Trial notes on a nanobody against a bacterial bL21 protein

The target is large ribosomal subunit protein bL21, from Candidatus Paceibacterota.

Target sequence: MSKTSSLFAVIQLAGKQFLVEEEMSLIVPRLSGKEGEKFVIPDVLLVKSDTVCSVGTPTVTGASVSALLAKQQKAKKIRVATYKAKSRHRRVLGHRQPESVITIEKISLSKQ

Starting nanobody, numbered sequentially along the chain: EVQLVESGGGLVQAGGSLRLSCVASGIFDEDTLTAWYRQPPGNERDWVATIFRDFTFYADSVKGRFTVSRDNAKNTLYLQMNSLEPEDTATYYCWDNDRQIWGQGTLVTVSS

Folding the sequences together gives this model.
């Protein structure tokens, strides 16, 4: 069974690693840029296709992932149980982590 | 200081099996990419298998014969090698991509 023929990459972005496919959307820590802006992720740790699997040490030479910055948002508030004393256990009130939604457009690997 | 120590290598006849272990002196981060490489005599170090979270990836030459796994309770990466062939003769290395460190290697010799 060759259902491993799908194109995948593992990328490093915003201090985290993600397994991605073309056309996938994912939430990442906030990136700089405007909604609708396209950008390239150069830190690609692994690329797998139906014919090639390339693994970096630490990155795959000649690989890149293009993406679209689809949305700039904030995560839901953490610890917003405002009617209980639990807020006394935390020093951060009402904080929402800034996030970006990106859509993967193309996973590219030049011939190696 | 984190170190990786491979073990389990040795001499085995073709068709046989071996299980390699790579023990880390620190805790493996579940989000880090860890891998096995091998260096056949007189050749460059070749990628064998990678595990990232619950995803596994294999070189075509070992697919269906080798299985990579990780046991977080033991801070250990494993490589189960079945149906060994003389072409599998190499020094096998463990790689931690996040820390960019190699183990010392363990020799596997497959005799015909």
């Amino acid at each position: 069974m060759s259902k491993t023929s799908s194109l995948f990459a593992v990328i490093q972005l915003a201090g985290k690693q993600f397994l991605v496919e073309e056309e996938m959307s994912l939430i990442v820590p906030r990136l700089s840029g405007k909604e609708g802006e396209k950008f390239v992720i150069p830190d690609v740790l692994l690329v797998k296709s139906d014919t090639v699997c390339s693994v970096g040490t630490p990155t795959v030479t000649g690989a890149s992932v293009s993406a679209l910055l689809a949305k700039q948002q904030k995560a839901k508030k953490i610890r917003v149980a405002t009617y209980k004393a639990k807020s006394r256990h935390r020093r951060v009130l009402g904080h929402r982590q800034p996030e970006s939604v990106i859509t993967i457009e193309k996973i590219s690997l030049s011939k190696q | 200081e984190v170190q990786l120590v491979e073990s389990g290598g040795g001499l085995v006849q073709a068709g046989g099996s071996l299980r390699l272990s790579c023990v880390a002196s620190g805790i493996f981060d579940e989000d880090t990419l860890t891998a096995w490489y091998r260096q056949p005599p007189g050749n460059e170090r070749d990628w064998v298998a990678t595990i990232f979270r619950d995803f596994t990836f294999y070189a075509d030459s070992v697919k269906g014969r080798f299985t990579v796994s990780r046991d977080n309770a033991k801070n250990t990466l494993y490589l189960q090698m079945n149906s060994l062939e003389p072409e599998d003769t190499a020094t096998y290395y463990c790689w931690d991509n996040d820390r960019q460190i190699w183990g010392q290697g363990t020799l596997v010799t497959v005799s015909s």

Every structure here is a computed model, and every gain, loss or neutral result is a computational estimate, not a measurement.

Trial 1 makes three replacements in the starting design, which is the best design so far: F57Y in CDR2, and D98Y and Q100R in CDR3. Carrying them, the binder is predicted to form a far weaker interaction with the target than that of the best design so far, which is kept. There, the binder's Phe57 rests on the target's Leu46 and Lys48, Gln100 sits against its Pro58, and Asp98 only grazes its Gln17. The variant has no reliable modelled placement, so its own contacts can't be read. Tyr57 may suffer from bringing a polar hydroxyl to a spot where Phe57 offers only hydrocarbon, but the three replacements can't be told apart.

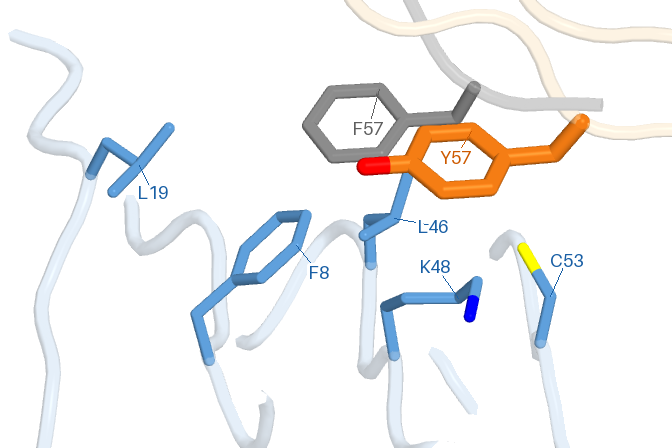
Close-up of F57Y, with the old side chain in gray, the new one in orange, and the target's Phe8, Leu19, Leu46, Lys48 and Cys53 in blue. The close-ups each come from a single predicted structure, whose polar contacts are dashed; a bond that most other predictions lack is treated as absent in the text.

Trial 2 combines L33Q in CDR1 with F52A and F57W in CDR2. Together they seem to diminish predicted affinity severely, and the best design so far stays the start. In it, the binder's Phe52 covers the target's Val10, Gln17 and Leu19, Phe57 lies on Leu46 and Lys48, and Leu33 lightly touches Val10, Leu45 and Leu46. The model can't settle on a position for the variant. Ala52 is far smaller than phenylalanine and probably leaves much of that greasy surface uncovered, though the other two replacements may share the blame.

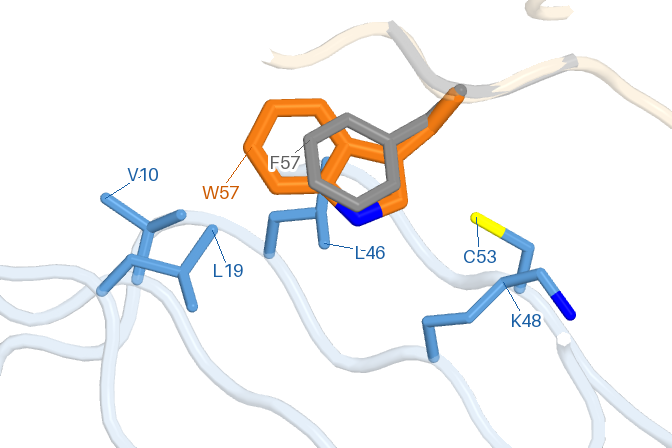
Close-up of F57W laid onto the earlier design's pose, with the target's Val10, Leu19, Leu46, Lys48 and Cys53.

Trial 3 makes one replacement, D31N, in CDR1. Predicted binding to the target, given D31N, rises, and the variant becomes the best design so far. The contact at the site itself hardly changes: Asp31 brushes the target's Gln17, and so does Asn31. Elsewhere, the binder's Phe52 now also reaches the target's Phe18. Removing a negative charge that had no evident partner may help, but the contacts explain the gain only in part.

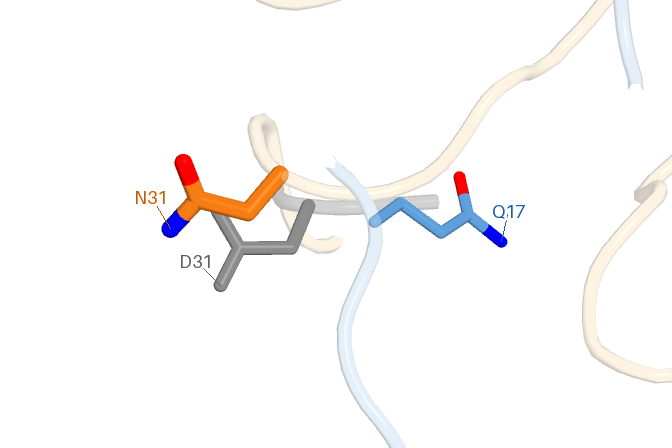
Close-up of D31N, with the target's Gln17.

Trial 4 brings N31Q and L33R in CDR1 together with F55M in CDR2. The variant is, by prediction, a much weaker binder than the best design so far, which is retained. In that design the binder's Leu33 nestles against the target's Val10, Leu45 and Leu46, and its backbone hydrogen-bonds to Gln17; Phe55 covers Leu19, and Asn31 skims Gln17. The variant gives no dependable pose. Arg33 would place a positive charge among oily target residues, a likely handicap, though nothing here separates it from its two companions.

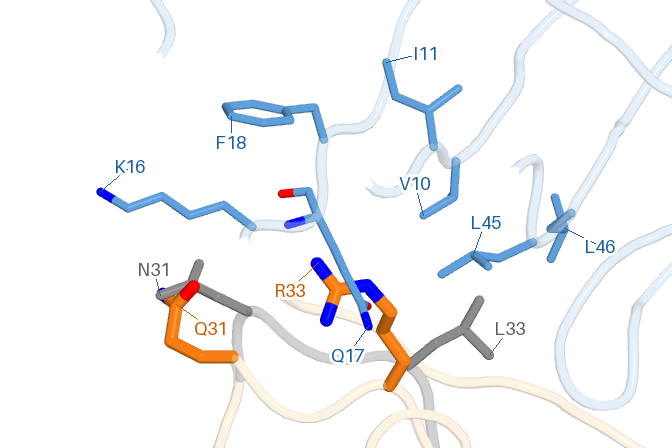
Close-up of L33R and N31Q laid onto the earlier design's pose, with the target's Val10, Ile11, Lys16, Gln17, Phe18, Leu45 and Leu46.

Trial 5 tests L33I, in CDR1, by itself. The binder with L33I should bind the target far less avidly than the best design so far, which is carried on unchanged. Leu33 fills the same place as before, against the target's Val10, Leu45 and Leu46, with its backbone bonded to Gln17. With Ile33 the modelled placement is no longer trustworthy. Both side chains are greasy and equal in size, so the difference may lie in isoleucine's branch, which sits closer to the backbone and could fit poorly with the neighboring side chains of this version.

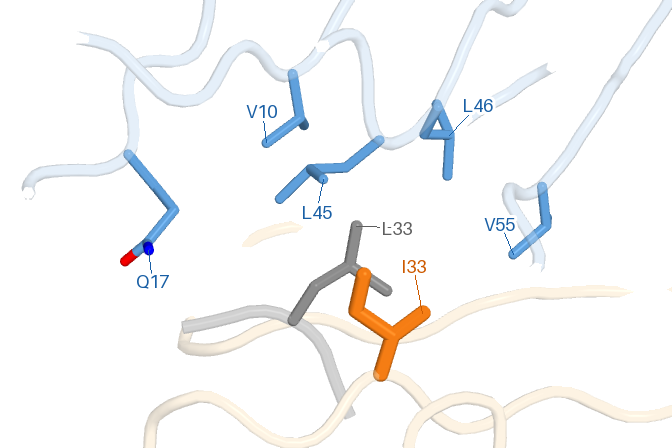
Close-up of L33I, with the target's Val10, Gln17, Leu45, Leu46 and Val55.

Trial 6 makes T32V in CDR1, and F55M and F57L in CDR2. Carrying all three, the binder is predicted to form a far stronger interaction with the target than that of the best design so far, and it takes that place. Met55 keeps the target's Leu19, which Phe55 covered, and adds Phe8. Leu57 keeps Leu46 and Lys48, gives up Cys53 and also gains Phe8. Val32 touches Gln17 more lightly than Thr32 did, and the binder's Leu33 loses Leu45. Slimmer, flexible side chains may settle better around Phe8 than two rigid rings, but the credit belongs to the set.

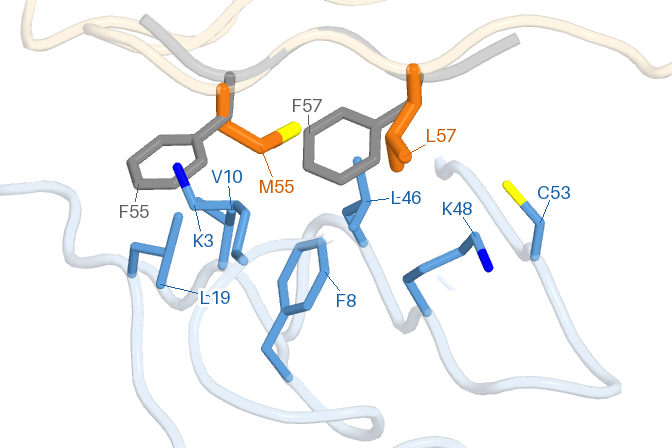
Close-up of F57L and F55M, with the target's Lys3, Phe8, Val10, Leu19, Leu46, Lys48 and Cys53.

Trial 7 changes a single CDR2 residue, F52L. The replacement seems to diminish affinity greatly in the model, so the best design so far remains that of trial 6. Phe52 there spans the target's Val10, Gln17, Phe18 and Leu19; Leu52 holds on to Val10 alone. Leucine is just as greasy but smaller and without a ring, so it probably can't cover the same area. Since nothing else was replaced, the loss belongs to this position.

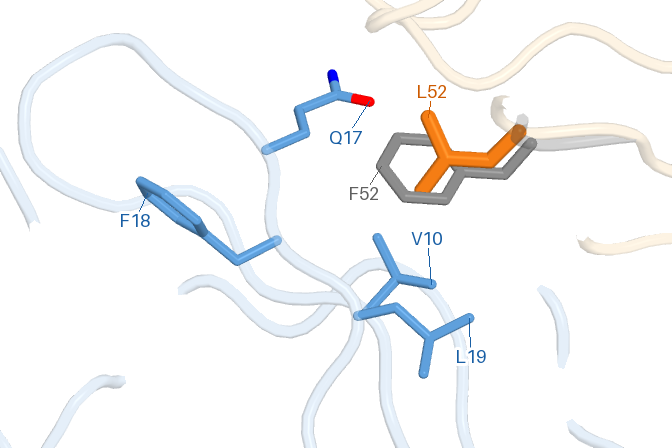
Close-up of F52L, with the target's Val10, Gln17, Phe18 and Leu19.

Trial 8 joins N31D and V32T in CDR1 with N97Q in CDR3. Predicted binding to the target, given these three, drops sharply, and the best design so far is kept. In it the binder's Asn97 lies on the target's Pro58 and its side chain hydrogen-bonds to that residue's backbone, while Asn31 and Val32 only skim Gln17. The variant yields no pose worth reading. Glutamine carries the same amide on a longer arm, which may spoil the bond to Pro58, but the CDR1 replacements could contribute too.

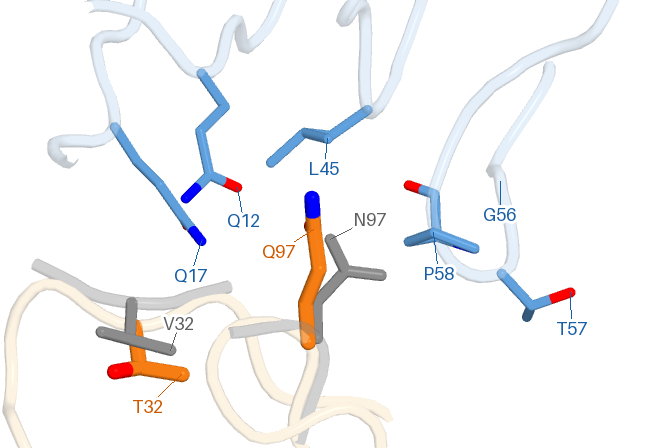
Close-up of N97Q and V32T laid onto the earlier design's pose, with the target's Gln12, Gln17, Leu45, Gly56, Thr57 and Pro58.

Trial 9 pairs N31D and L33I in CDR1 with D54E in CDR2. The variant is predicted to be about the same as the best design so far in binding, and so is not carried forward. Asp31 brushes the target's Gln17 just as Asn31 did. Ile33 keeps Val10, Leu46 and the backbone bond to Gln17, and adds Leu45; the binder's Val32 now rests on Gln17. Position 54 has no steady target contact with either side chain. The extra contacts bring no predicted gain, perhaps because the restored charge at Asp31 offsets them.

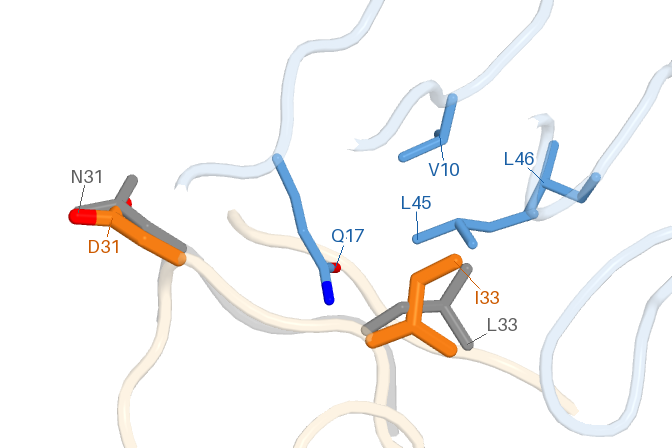
Close-up of L33I and N31D, with the target's Val10, Gln17, Leu45 and Leu46.

Trial 10 introduces L33D in CDR1, and D54N and L57M in CDR2. The binder with these replacements should bind the target far less avidly than the best design so far, which stays in place. Its Leu33 sits on the target's Val10 and Leu46, with a backbone bond to Gln17, and its Leu57 covers Phe8, Leu46 and Lys48; Asp54 has no lasting contact. No convincing placement emerges for the variant. A negative charge at position 33, facing greasy target residues, is a plausible cause, though not an isolated one.

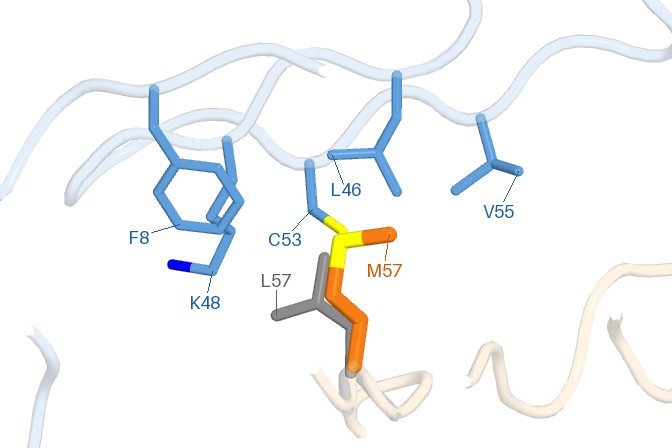
Close-up of L57M laid onto the earlier design's pose, with the target's Phe8, Leu46, Lys48, Cys53 and Val55.

Trial 11 makes L33I and T34H in CDR1 and R53Q in CDR2. Carrying them, the binder is predicted to form a stronger interaction with the target than that of the best design so far, and replaces it. Ile33 holds the target's Val10, Leu46 and the backbone bond to Gln17, and adds Leu45. The binder's Val32 settles on Gln17, while its Leu57 lets go of Phe8. Neither the old nor the new residue at 34 or 53 makes steady target contact. Ile33 may simply fill the greasy patch better, but similar contacts brought no gain in trial 9, so the cause stays open.

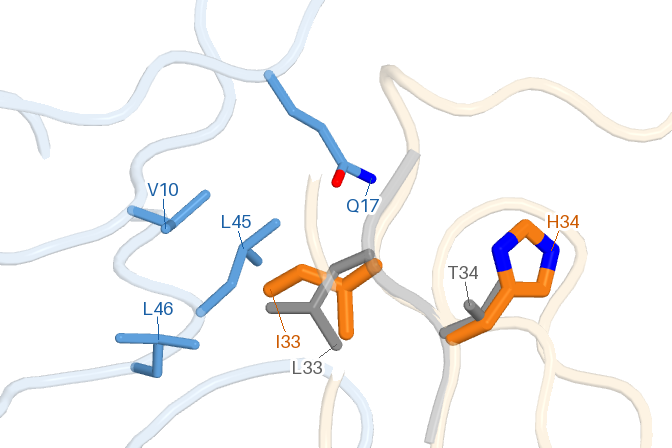
Close-up of L33I and T34H, with the target's Val10, Gln17, Leu45 and Leu46.

Trial 12 puts N31I in CDR1 alongside F52W and L57F in CDR2. The trio seems to diminish predicted affinity severely, and the best design so far is still that of trial 11. Its Phe52 covers the target's Val10, Gln17, Phe18 and Leu19, its Leu57 rests on Leu46 and Lys48, and its Asn31 grazes Gln17. The variant's position can't be modelled with confidence. Trp52 is aromatic like phenylalanine but larger, and may not fit the same space; the other replacements remain possible causes.

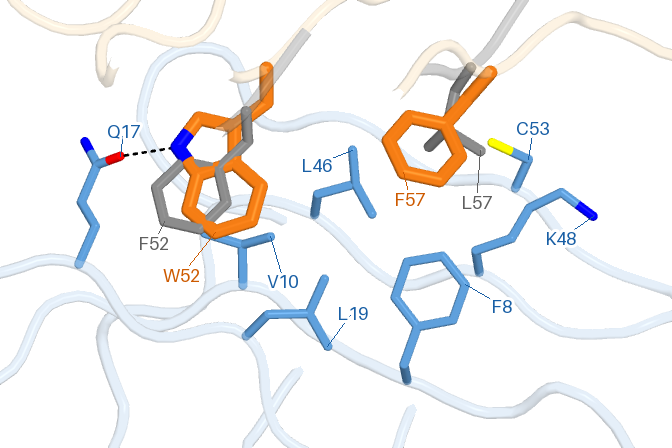
Close-up of F52W and L57F, with the target's Phe8, Val10, Gln17, Leu19, Leu46, Lys48 and Cys53.

Trial 13 sets N31D in CDR1 with F52Y and L57A in CDR2. Predicted binding to the target, given the three, falls steeply, and the best design so far is unchanged. The contacts at stake are the same: Phe52 on the target's Val10, Gln17, Phe18 and Leu19, Leu57 on Leu46 and Lys48, and Asn31 lightly on Gln17. Once more the variant lacks a pose that can be relied on. Ala57 is probably too short to cover what Leu57 covers, yet Tyr52 and Asp31 can't be cleared.

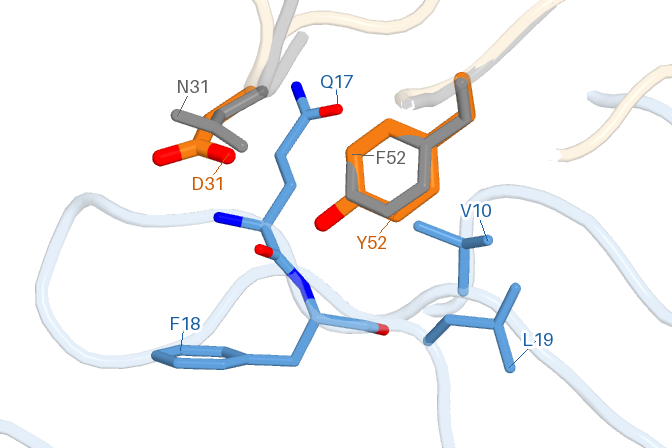
Close-up of F52Y and N31D laid onto the earlier design's pose, with the target's Val10, Gln17, Phe18 and Leu19.

Trial 14 makes only L57F, in CDR2. The variant is predicted to be a weaker binder than the best design so far, by a plain margin, and is set aside. Phe57 actually touches more of the target than Leu57 does, adding Phe8 and Cys53 to Leu46 and Lys48. Meanwhile the binder's Ile33 loses its hold on Leu46. The bulkier ring may crowd Ile33, which would also suit trial 5, where Ile33 did badly beside Phe57. More contacts at one position don't guarantee a better interface.

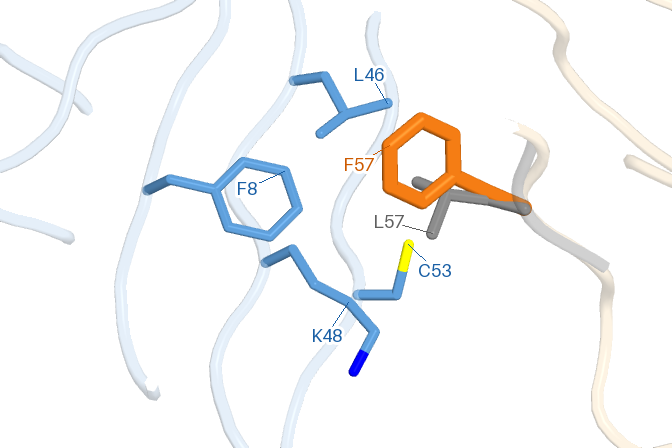
Close-up of L57F, with the target's Phe8, Leu46, Lys48 and Cys53.

Trial 15 combines V32H in CDR1 with T50W and M55H in CDR2. The binder with these replacements should bind the target much less avidly than the best design so far, which is kept. Trp50 gains the target's Val10 and Leu46, where Thr50 only brushed Leu46 and Val55. His55 keeps Leu19 but loses Phe8, and His32 barely meets Gln17. Farther off, Ile33 loses Leu46, and the hydrogen bonds from the binder's Asn97 to Pro58 and from its Asp98 to Gln12 vanish. The large Trp50 may push the binder out of its former position, though the trial doesn't isolate it.

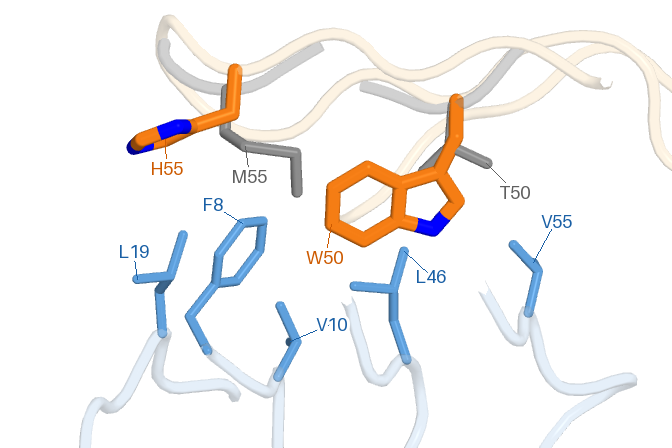
Close-up of M55H and T50W, with the target's Phe8, Val10, Leu19, Leu46 and Val55.

Trial 16 makes I33W in CDR1, L57Y in CDR2 and W95S in CDR3. Carrying them, the binder is predicted to form a far weaker interaction with the target than that of the best design so far, which stands. There, Ile33 fits against the target's Val10, Leu45 and Leu46 with its backbone bonded to Gln17, Leu57 covers Leu46 and Lys48, and Trp95 lies on Thr57. The variant finds no credible placement. Ser95 is small and likely leaves Thr57 exposed, but any of the three could be responsible.

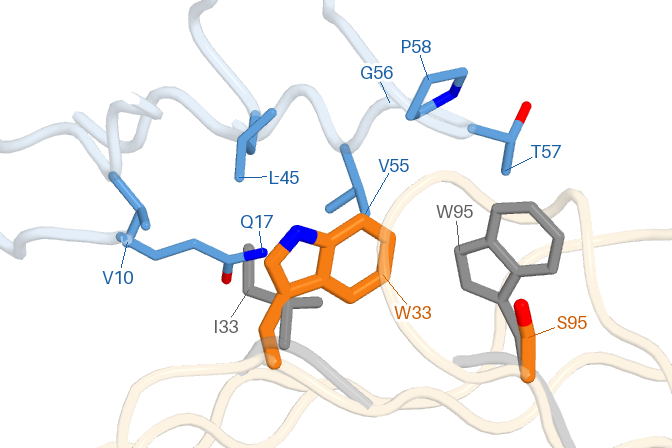
Close-up of I33W and W95S laid onto the earlier design's pose, with the target's Val10, Gln17, Leu45, Val55, Gly56, Thr57 and Pro58.

Trial 17 tries I33M in CDR1, L57Y in CDR2 and N97K in CDR3. As a set they seem to diminish predicted affinity drastically, and the best design so far holds. Besides the contacts of Ile33 and Leu57 just described, this touches Asn97, which lies on the target's Pro58 and hydrogen-bonds to its backbone through its side chain. No pose of the variant can be trusted. Lys97 swaps a short neutral amide for a long charged chain, which may not replace that bond, though its share of the loss is unknown.

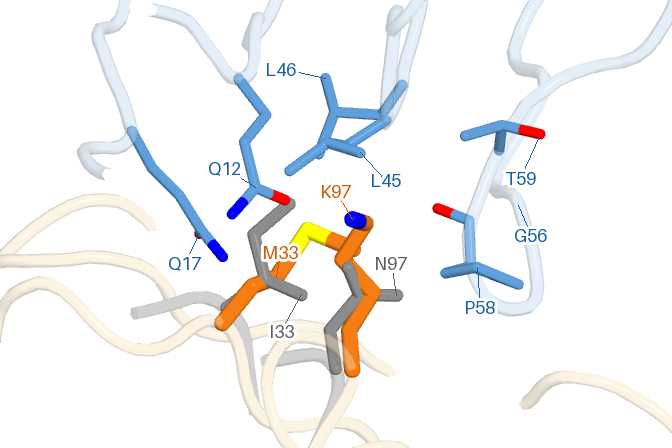
Close-up of N97K and I33M laid onto the earlier design's pose, with the target's Gln12, Gln17, Leu45, Leu46, Gly56, Pro58 and Thr59.

The best design overall is the one from trial 11, predicted to bind far better than the start. It carries D31N, T32V, L33I, T34H, R53Q, F55M and F57L.

Final sequence: EVQLVESGGGLVQAGGSLRLSCVASGIFDENVIHAWYRQPPGNERDWVATIFQDMTLYADSVKGRFTVSRDNAKNTLYLQMNSLEPEDTATYYCWDNDRQIWGQGTLVTVSS

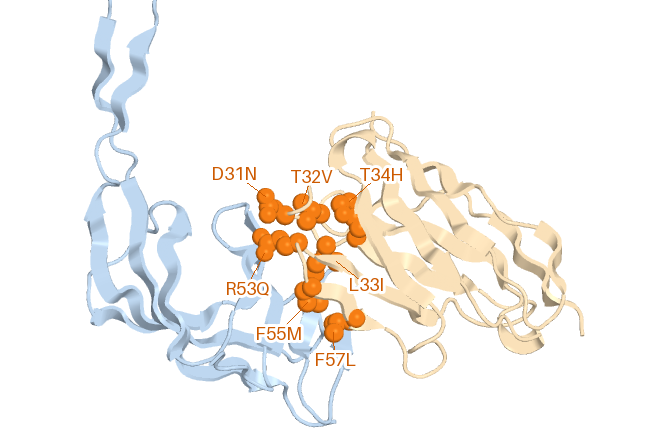
The whole final complex, with the target in pale blue, the binder in pale orange, and the side chains that differ from the start as orange spheres.

What the predictions favor on this target is a greasy, closely fitted center flanked by a few polar contacts. Position 52 of the binder wants phenylalanine, lying over the target's Val10, Gln17, Phe18 and Leu19: leucine fails there on its own, and alanine, tryptophan and tyrosine all fail in company. Position 33 wants a branched greasy side chain against Val10, Leu45 and Leu46. Leucine and isoleucine both serve, but isoleucine only appears to work once its neighbors have changed. Glutamine, arginine, aspartate, methionine and tryptophan there all belong to failed sets.

Position 57 favors leucine on Leu46 and Lys48. Phenylalanine is weaker when tested alone in the final setting, and no set with tyrosine, tryptophan, methionine or alanine succeeds. Methionine at 55 reaches Phe8 and Leu19 and suits the final design, although it also appears in one failed set, and histidine appears in another.

In CDR3, the safest course is to keep Trp95 on the target's Thr57, Asn97 and Gln100 at Pro58, and Asp98 bonded to Gln12. Replacements there always came with others, so the need for each is likely, not shown. The framework's Tyr37 and Trp102, on Thr57, and Trp47, on Cys53 and Val55, were never varied and are best left alone.

The edge is more forgiving. Asparagine at 31 improves on aspartate in the starting design, yet aspartate is tolerated in one later set. Positions 53 and 54 make no steady contact in the later designs, and glutamine at 53 and glutamate at 54 each appear in a set that does no harm. The main things to avoid are charge at position 33, lost bulk at 52, and extra bulk at 57 beside Ile33.